The starting design was a nanobody against protein N-terminal glutamine amidohydrolase from Clupeocephala. All structures and changes in binding reported here were predicted, and none was measured.

Target sequence: MYEEGISPEFTAITPPRADCVYTSCYCEENVWKLCEHIQSQGTCSLDEVYAVFISNENKSIPIWRQKSSRGSEPVIWDYHVVLLHFNPQAQSFVYDLDTTLPFPCPADVYSREAFRSDGVLKPEFRRQVRDVGVFVFV

Starting nanobody: QVQLQESGGGLVQAGGSLRLSCAASGYTVSKNINGWYRQAPGKEREFVAAIFRSGYTYYADSVKGRFTISRDNAKNTVYLQMNSLKPEDTAVYYCAARLLSSLPDLYWGQGTQVTVSS

Structure prediction before any mutation:
Amino acid sequence: MYEEGISPEFTAITPPRADCVYTSCYCEENVWKLCEHIQSQGTCSLDEVYAVFISNENKSIPIWRQKSSRGSEPVIWDYHVVLLHFNPQAQSFVYDLDTTLPFPCPADVYSREAFRSDGVLKPEFRRQVRDVGVFVFV
Amino acid sequence: QVQLQESGGGLVQAGGSLRLSCAASGYTVSKNINGWYRQAPGKEREFVAAIFRSGYTYYADSVKGRFTISRDNAKNTVYLQMNSLKPEDTAVYYCAARLLSSLPDLYWGQGTQVTVSS
């Protein structure tokens, strides 16, 4: 039995996307500066937050729904870094400063729309993912 | 092979200064994240300082204003200048690197002992 309209409220832990510190092609520093904001403002506990490194041996990882995409094509990054928040209500959100998806984006939506399955990718494009806690980011 | 070799540790009086060096090989310091951690006996390893590709630096609150991380890209070497040392800074100091575009592991040096006497 579902209750229509039950949506837990969430509050973004970062500033709105337009107000975030952003330097193109410095995704790891951009994400670190989100972590600094969270720490300084106390918008959540840092043990709820992870830097997610997306890479592979070939420095060729496709991500869809990126601002620098041409049309519906993915951007091929040498690596990419995004922020993942697991809130106390077991909801997961991705903060990707380069995405055309919402900021934050529900993790299942980001996985389906931006990351997508490795199963249809040639082996050299398959992604390796590492979740790194903020305290061990470096 | 990634290798990190720390040097410059030793015994120093409280209020004194010490400079740690980390010679890196197998990767380019300026293209990755480099940092320092420390571990006191019986405690967990804790973050001290990091330097990012752009030269941006970040410090743990306990060392802010006293410690400075830097690098010499020509020597592929990372430094930690430690001033106004306190007995609480006594620890093994580890150089660390996170490689950004390959296997994203955190690599560690063997550590160098710093002992601050009162």
């Amino acid at each position: 039995m579902y209750e229509e309209g039950i949506s837990p409220e969430f509050t973004a832990i970062t500033p709105p996307r337009a107000d975030c510190v952003y330097t193109s092609c410095y995704c790891e520093e951009n994400v670190w500066k989100l972590c600094e904001h969270i720490q300084s403002q106390g918008t959540c506990s840092l043990d709820e937050v992870y830097a997610v490194f997306i890479s592979n041996e070939n420095k060729s990882i496709p991500i869809w729904r990126q601002k620098s995409s041409r049309g519906s094509e993915p951007v091929i990054w040498d690596y990419h870094v995004v922020l993942l928040h697991f809130n106390p209500q077991a909801q997961s959100f991705v903060y990707d400063l380069d995405t055309t998806l919402p900021f934050p984006c529900p993790a299942d939506v980001y996985s389906r729309e931006a990351f997508r399955s490795d199963g249809v990718l040639k082996p050299e494009f398959r992604r390796q993912v590492r979740d790194v806690g903020v305290f061990v980011f470096v | 092979q990634v290798q990190l070799q720390e040097s410059g540790g030793g015994l120093v009086q409280a209020g004194g200064s010490l400079r740690l060096s980390c010679a890196a090989s197998g990767y380019t310091v300026s293209k990755n994240i480099n940092g320092w951690y420390r571990q006191a006996p019986g405690k967990e390893r804790e973050f001290v300082a990091a330097i990012f590709r752009s030269g941006y630096t970040y410090y743990a609150d306990s060392v802010k204003g006293r410690f400075t991380i830097s690098r010499d890209n020509a020597k592929n070497t990372v430094y930690l200048q430690m001033n106004s040392l306190k007995p609480e800074d006594t620890a093994v100091y580890y150089c660390a690197a996170r490689l950004l575009s390959s296997l994203p592991d955190l690599y560690w040096g063997q550590g160098t002992q710093v002992t601050v006497s009162s």

Residues are numbered sequentially along each chain, without an antibody numbering scheme. The binder's CDR2 lay against the target's helical residues from Glu28 to Gln39. Its Arg53 formed a salt bridge with target Glu28 and hydrogen bonds to Cys25, Glu29 and Tyr79, while CDR3 reached the target's Phe53, Ser55 and Arg130. Each step mutated the binder and was judged against the baseline, the best design up to that point.

## Step 1: Phe52Tyr and Tyr58Phe

With Phe52Tyr and Tyr58Phe in CDR2, engagement of the target was predicted to be severely impaired. Phe52 had rested against target Glu28, Glu29 and Trp32, and Tyr58 had hydrogen-bonded to Gln39. The variant could not be placed reliably, so neither the added nor the removed hydroxyl could be singled out.

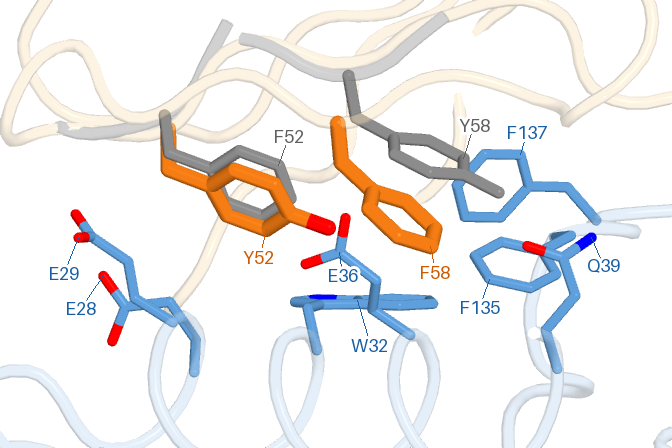
Phe52Tyr and Tyr58Phe near target Glu28, Glu29, Trp32 and Gln39, with old side chains gray, new ones orange and target residues blue. In every panel, a dashed line is a polar contact in that particular model; the text follows the consensus of the predictions, so the two can differ.

## Step 2: Ala50Arg and Tyr56Glu

Ala50Arg and Tyr56Glu, both in CDR2, appeared highly detrimental to predicted binding. Ala50 had made no steady contact, whereas Tyr56 had covered target Trp32 and Lys33 and hydrogen-bonded to Glu36. No dependable pose emerged, but glutamate would remove the ring and bring like charges together.

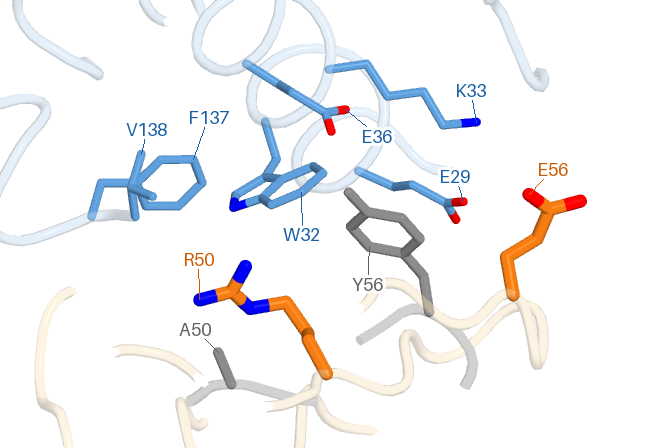
Ala50Arg and Tyr56Glu near target Trp32, Lys33 and Glu36.

## Step 3: Ala50Arg and Ser54Thr

The CDR2 variant Ala50Arg/Ser54Thr fell far below the baseline in modelled binding. Ser54 had touched target Tyr26 and hydrogen-bonded to Glu29 through both backbone and side chain. Threonine keeps a hydroxyl, but either larger residue may have crowded the interface; the pose was too uncertain to tell.

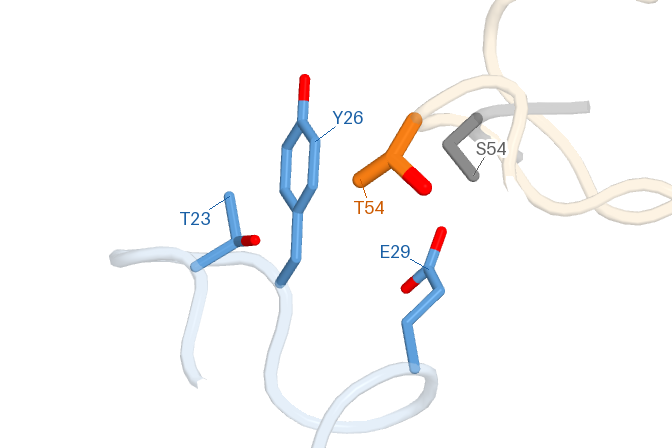
Ser54Thr near target Tyr26 and Glu29.

## Step 4: Ser102Gly and Leu103Ile

The CDR3 variant Ser102Gly/Leu103Ile was predicted to bind better and became the baseline. Gly102 kept serine's backbone hydrogen bond to target Ser55 and added one to the Asn56 backbone. Leu103 had only grazed target Gln128, whereas Ile103 lay against Glu57. Glycine's flexibility may have let the loop settle closer, although the mutations were not separated.

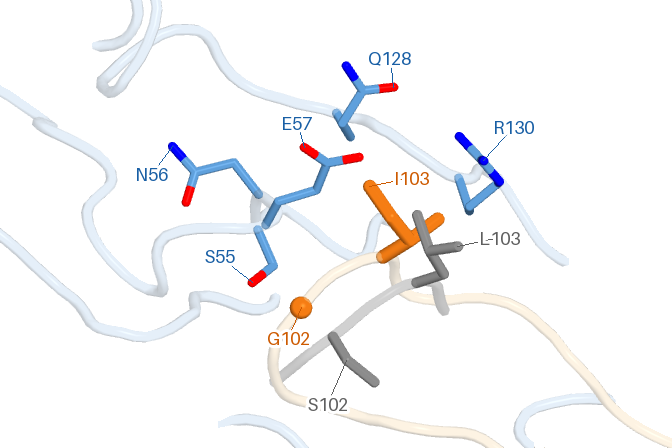
Ser102Gly and Leu103Ile near target Ser55, Asn56, Glu57 and Gln128.

## Step 5: Gly35Tyr and Gly102Tyr

Against the target, Gly35Tyr in CDR1 with Gly102Tyr in CDR3 performed far worse than the baseline in prediction. Gly35 had brushed target Val138, and Gly102 had bonded to Ser55 and Asn56. No reliable pose remained, perhaps because one or both sites lacked room for a ring.

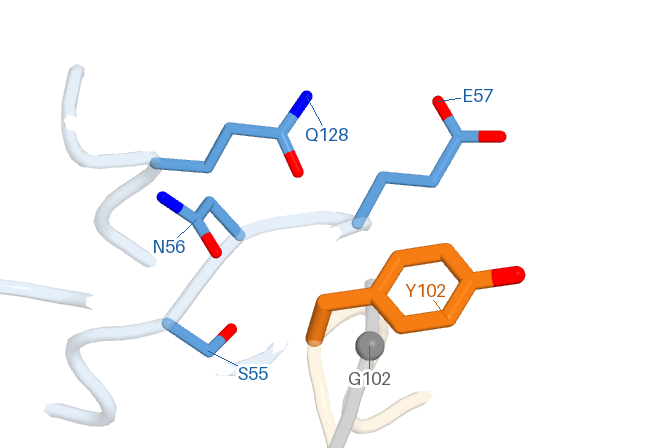
Gly102Tyr near target Ser55, Asn56 and Glu57.

## Step 6: Tyr58Phe

When CDR2 took on Tyr58Phe alone, predicted engagement was enhanced, and the mutation was carried forward. The hydrogen bond to target Gln39 was lost, but the ring retained Trp32, Glu36 and Phe135 and now also pressed against Gln39 and Val134. This partly hydrophobic patch seemed to suit a plain ring. The result cast suspicion on Phe52Tyr in step 1, although the baseline differed.

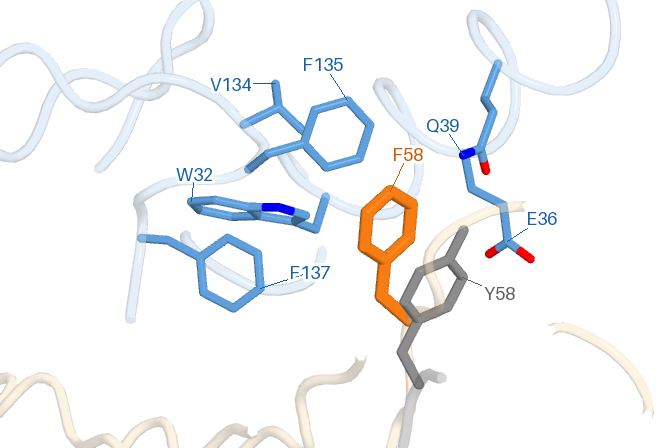
Tyr58Phe near target Trp32, Gln39, Val134 and Phe135.

## Step 7: Ile33Asn and Ser54Thr

Ile33Asn in CDR1 with Ser54Thr in CDR2 appeared very damaging to computed binding, and the complex was unresolved. Ile33 had leaned on target Phe53, a poor partner for polar asparagine. Threonine may also have disturbed the bonds to target Glu29, but it was again accompanied by another mutation.

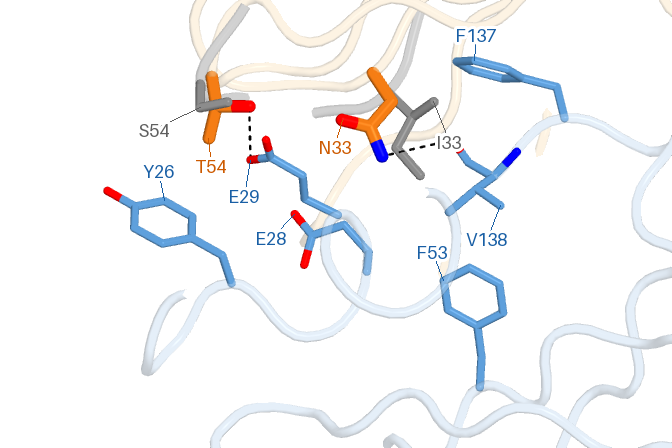
Ile33Asn and Ser54Thr near target Tyr26, Glu29 and Phe53.

## Step 8: Arg98Leu and Pro104Ile

The CDR3 variant Arg98Leu/Pro104Ile outperformed the baseline in predicted binding and replaced it. Leu98 kept arginine's contact with target Phe53 but gave up Val132 and a hydrogen bond to the Phe137 backbone. Pro104 had met only target Phe53; Ile104 also reached Ser55 and Tyr79. Its backbone, which unlike proline's has an amide hydrogen, bonded to Ser55 as Gly102 let go. Together, the mutations plausibly gave the target's aromatic rings better nonpolar cover.

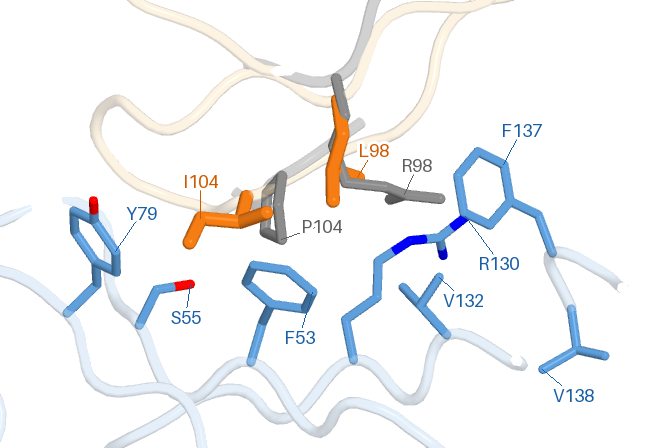
Arg98Leu and Pro104Ile near target Phe53, Ser55, Tyr79 and Phe137.

## Step 9: Leu100Val

The CDR3 variant Leu100Val was expected to bind worse and was dropped. Leu100 had nestled against target Glu28, Phe53 and Tyr79, whereas valine scarcely reached the rings, probably because it is shorter. The bond to target Ser55 also reverted from Ile104 to Gly102.

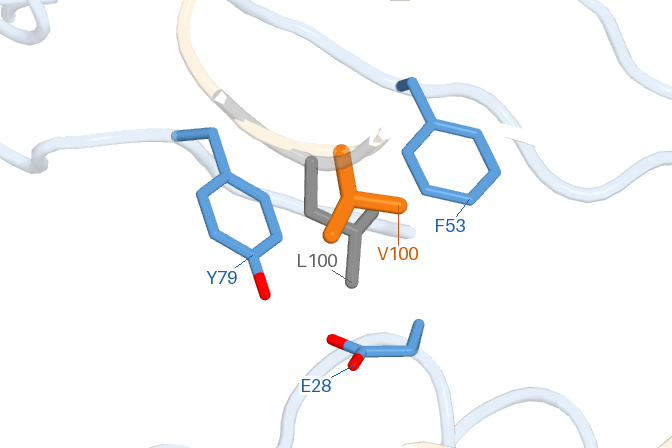
Leu100Val near target Glu28, Phe53 and Tyr79.

## Step 10: Tyr56Arg and Gly102Val

Tyr56Arg in CDR2 with Gly102Val in CDR3 performed far worse than the baseline in modelled binding and gave no trustworthy pose. Gly102 had only skimmed the target, while Tyr56 had hydrogen-bonded to Glu36 and the Trp32 backbone. Arginine could in principle pair with Glu36, but losing the ring, or branching at position 102, may have mattered more.

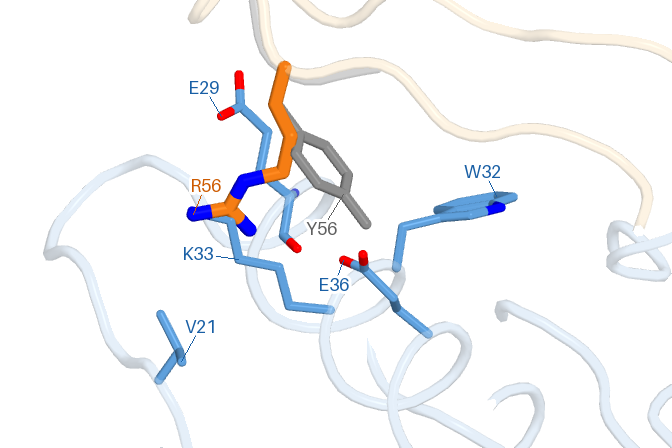
Tyr56Arg near target Trp32, Lys33 and Glu36, with the variant laid onto the earlier design's pose.

## Step 11: Ser54Lys and Leu98Ile

With Ser54Lys in CDR2 and Leu98Ile in CDR3, engagement was predicted to be impaired. Lys54 kept the backbone bond to target Glu29 but lost serine's side-chain bond and formed no salt bridge. Ile98 retained target Phe53 and added Val132, so the missing hydroxyl seemed the likelier cause.

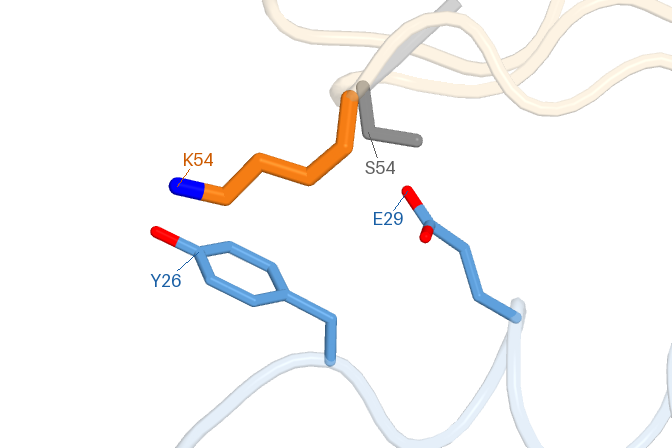
Ser54Lys near target Tyr26 and Glu29.

## Step 12: Phe52Gly and Ser54Gly

Phe52Gly and Ser54Gly in CDR2 appeared strongly detrimental to predicted binding. Position 52 lost its hold on target Glu28, Glu29 and Trp32, and position 54 no longer hydrogen-bonded to Glu29. The glycines probably both hollowed out the interface and loosened the loop.

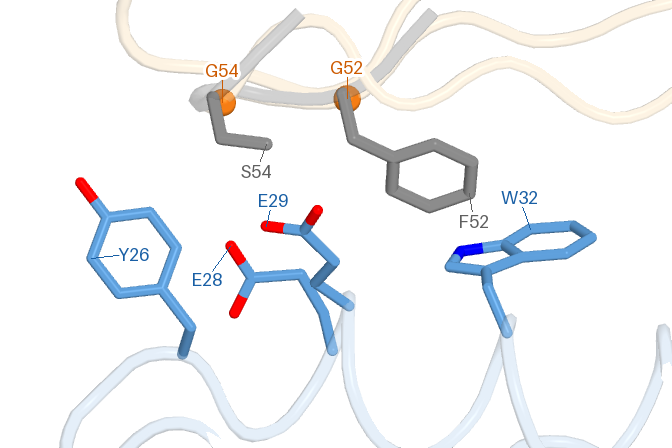
Phe52Gly and Ser54Gly near target Tyr26, Glu28, Glu29 and Trp32.

## Step 13: Gly102Pro and Ile104Leu

The CDR3 variant Gly102Pro/Ile104Leu roughly paralleled the baseline in computed binding and was not adopted. Pro102 sat against target Glu57 and Lys59, which glycine had merely grazed. Leu104 kept target Phe53 and gained Arg130 but lost Tyr79 and the bond to Ser55. The gains and losses apparently cancelled.

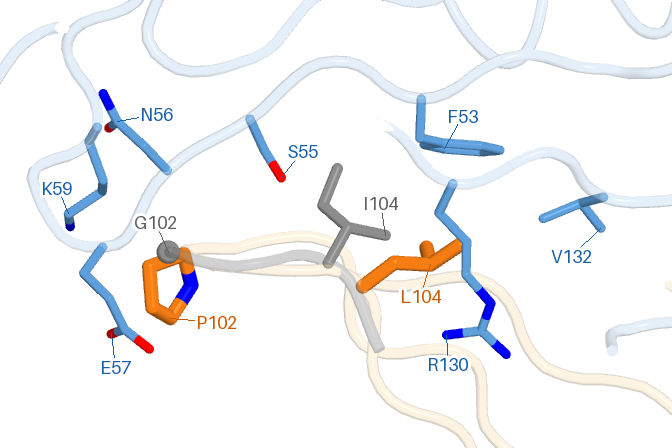
Gly102Pro and Ile104Leu near target Phe53, Ser55, Glu57, Lys59 and Arg130.

## Step 14: Arg53Ser and Ile104Leu

The variant with Arg53Ser in CDR2 and Ile104Leu in CDR3 was predicted to bind far worse and was dropped. It could not be positioned with confidence. Because Ile104Leu had been tolerated alongside Gly102Pro, Arg53Ser was the likelier cause: serine has neither the charge to pair with target Glu28 nor arginine's reach toward Cys25 and Tyr79.

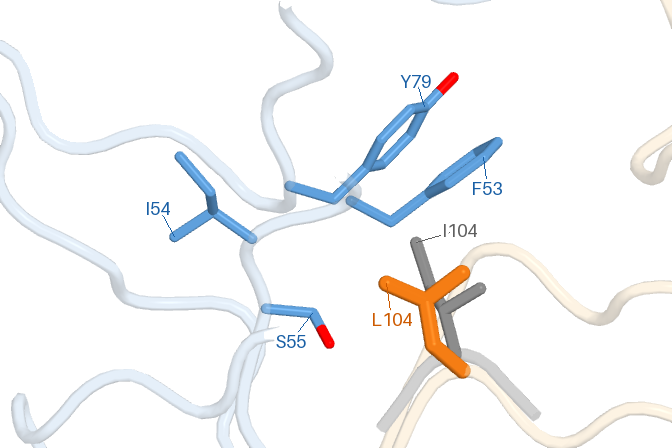
Ile104Leu near target Phe53, Ser55 and Tyr79.

## Step 15: Phe52Met

Against the target, the CDR2 variant Phe52Met performed far worse than the baseline in prediction. Methionine still met target Glu29 and Trp32 but lost Glu28, and the binder's Arg53 and Ser54 lost their backbone bonds to Glu29. The rigid ring therefore seemed to position its neighbours as well as fill space.

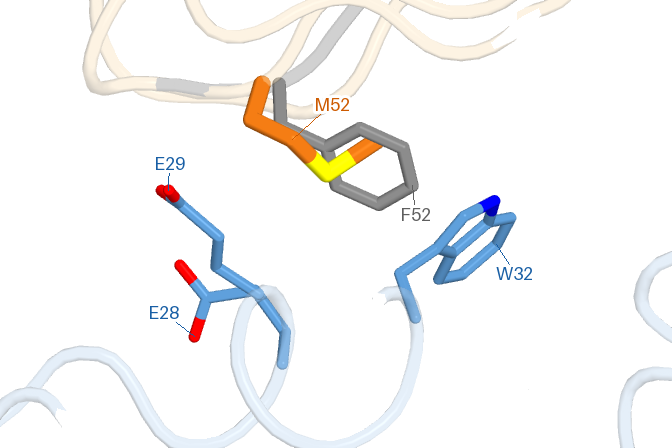
Phe52Met near target Glu28, Glu29 and Trp32.

## Step 16: Leu100Asp

When CDR3 took on Leu100Asp, expected engagement was greatly impaired. Aspartate left target Glu28, Phe53 and Tyr79 and only brushed Lys59, while the binder's Arg53 lost Tyr26 and its backbone bond to Glu29. A short, charged side chain was probably ill suited to aromatic rings beside an acid.

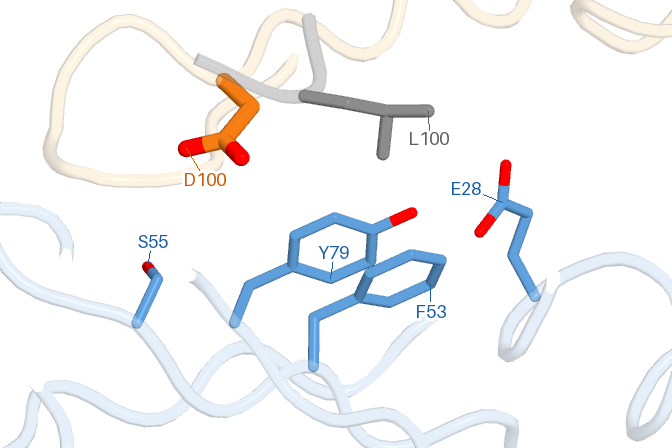
Leu100Asp near target Glu28, Phe53 and Tyr79.

## Step 17: Leu98Ser and Leu100His

Leu98Ser and Leu100His in CDR3 appeared highly detrimental to modelled binding, leaving no credible pose. Both leucines had covered target Phe53, and more polar replacements presumably weakened that hydrophobic cluster, although their separate effects were unknown.

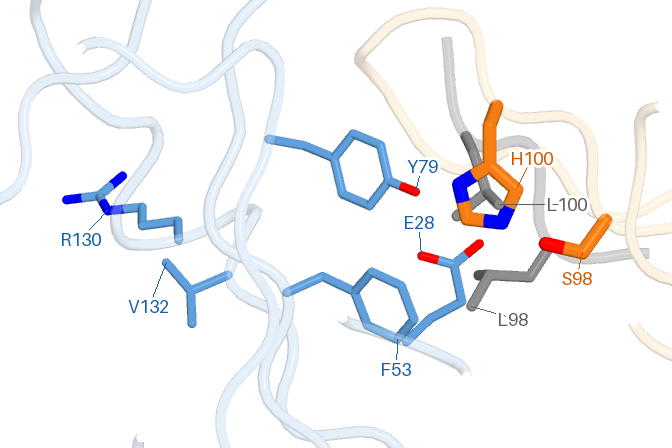
Leu98Ser and Leu100His near target Glu28, Phe53 and Tyr79.

## What the target wants from a binder

The best design was the baseline from step 8, carrying Tyr58Phe, Arg98Leu, Ser102Gly, Leu103Ile and Pro104Ile. It was predicted to bind far better than the start, with a confidently modelled interface.

Final sequence: QVQLQESGGGLVQAGGSLRLSCAASGYTVSKNINGWYRQAPGKEREFVAAIFRSGYTFYADSVKGRFTISRDNAKNTVYLQMNSLKPEDTAVYYCAALLLSGIIDLYWGQGTQVTVSS

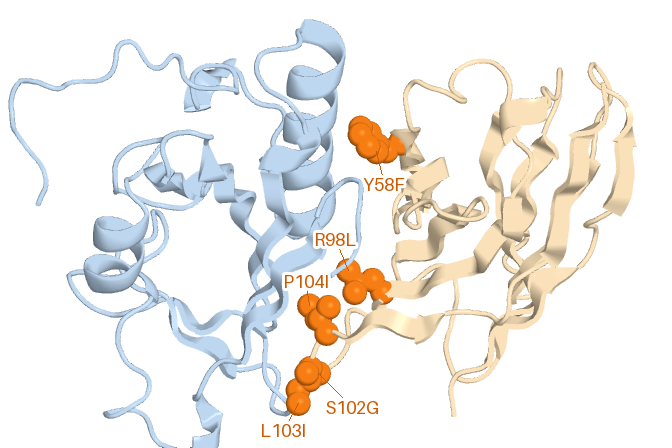
The whole final complex, with the target pale blue, the binder pale orange and side chains that differ from the start as orange spheres.

In CDR2, the predictions favored Phe52 against the target's Glu28, Glu29 and Trp32, Arg53 paired with Glu28, and a small hydroxyl at position 54 for Glu29. Further along, they favored Tyr56 bonding to target Glu36 and an unsubstituted ring, Phe58, beside Trp32, Val134 and Phe135.

Around the target's Phe53 and Tyr79, they favored aliphatic side chains at binder positions 33, 98, 100 and 104, with leucine's length at 100. Gly102 and Ile103 suited the target's Asn56 and Glu57 loop, and Pro102 was tolerated alongside Leu104.

The clearest things to avoid were removing the ring at position 52 and shortening or charging position 100. On the weaker evidence of paired mutations, the predictions also disfavored replacing Arg53 or Ser54, charge at 50 or 56, polar residues at 33 or 98, and bulk at 35 or 102.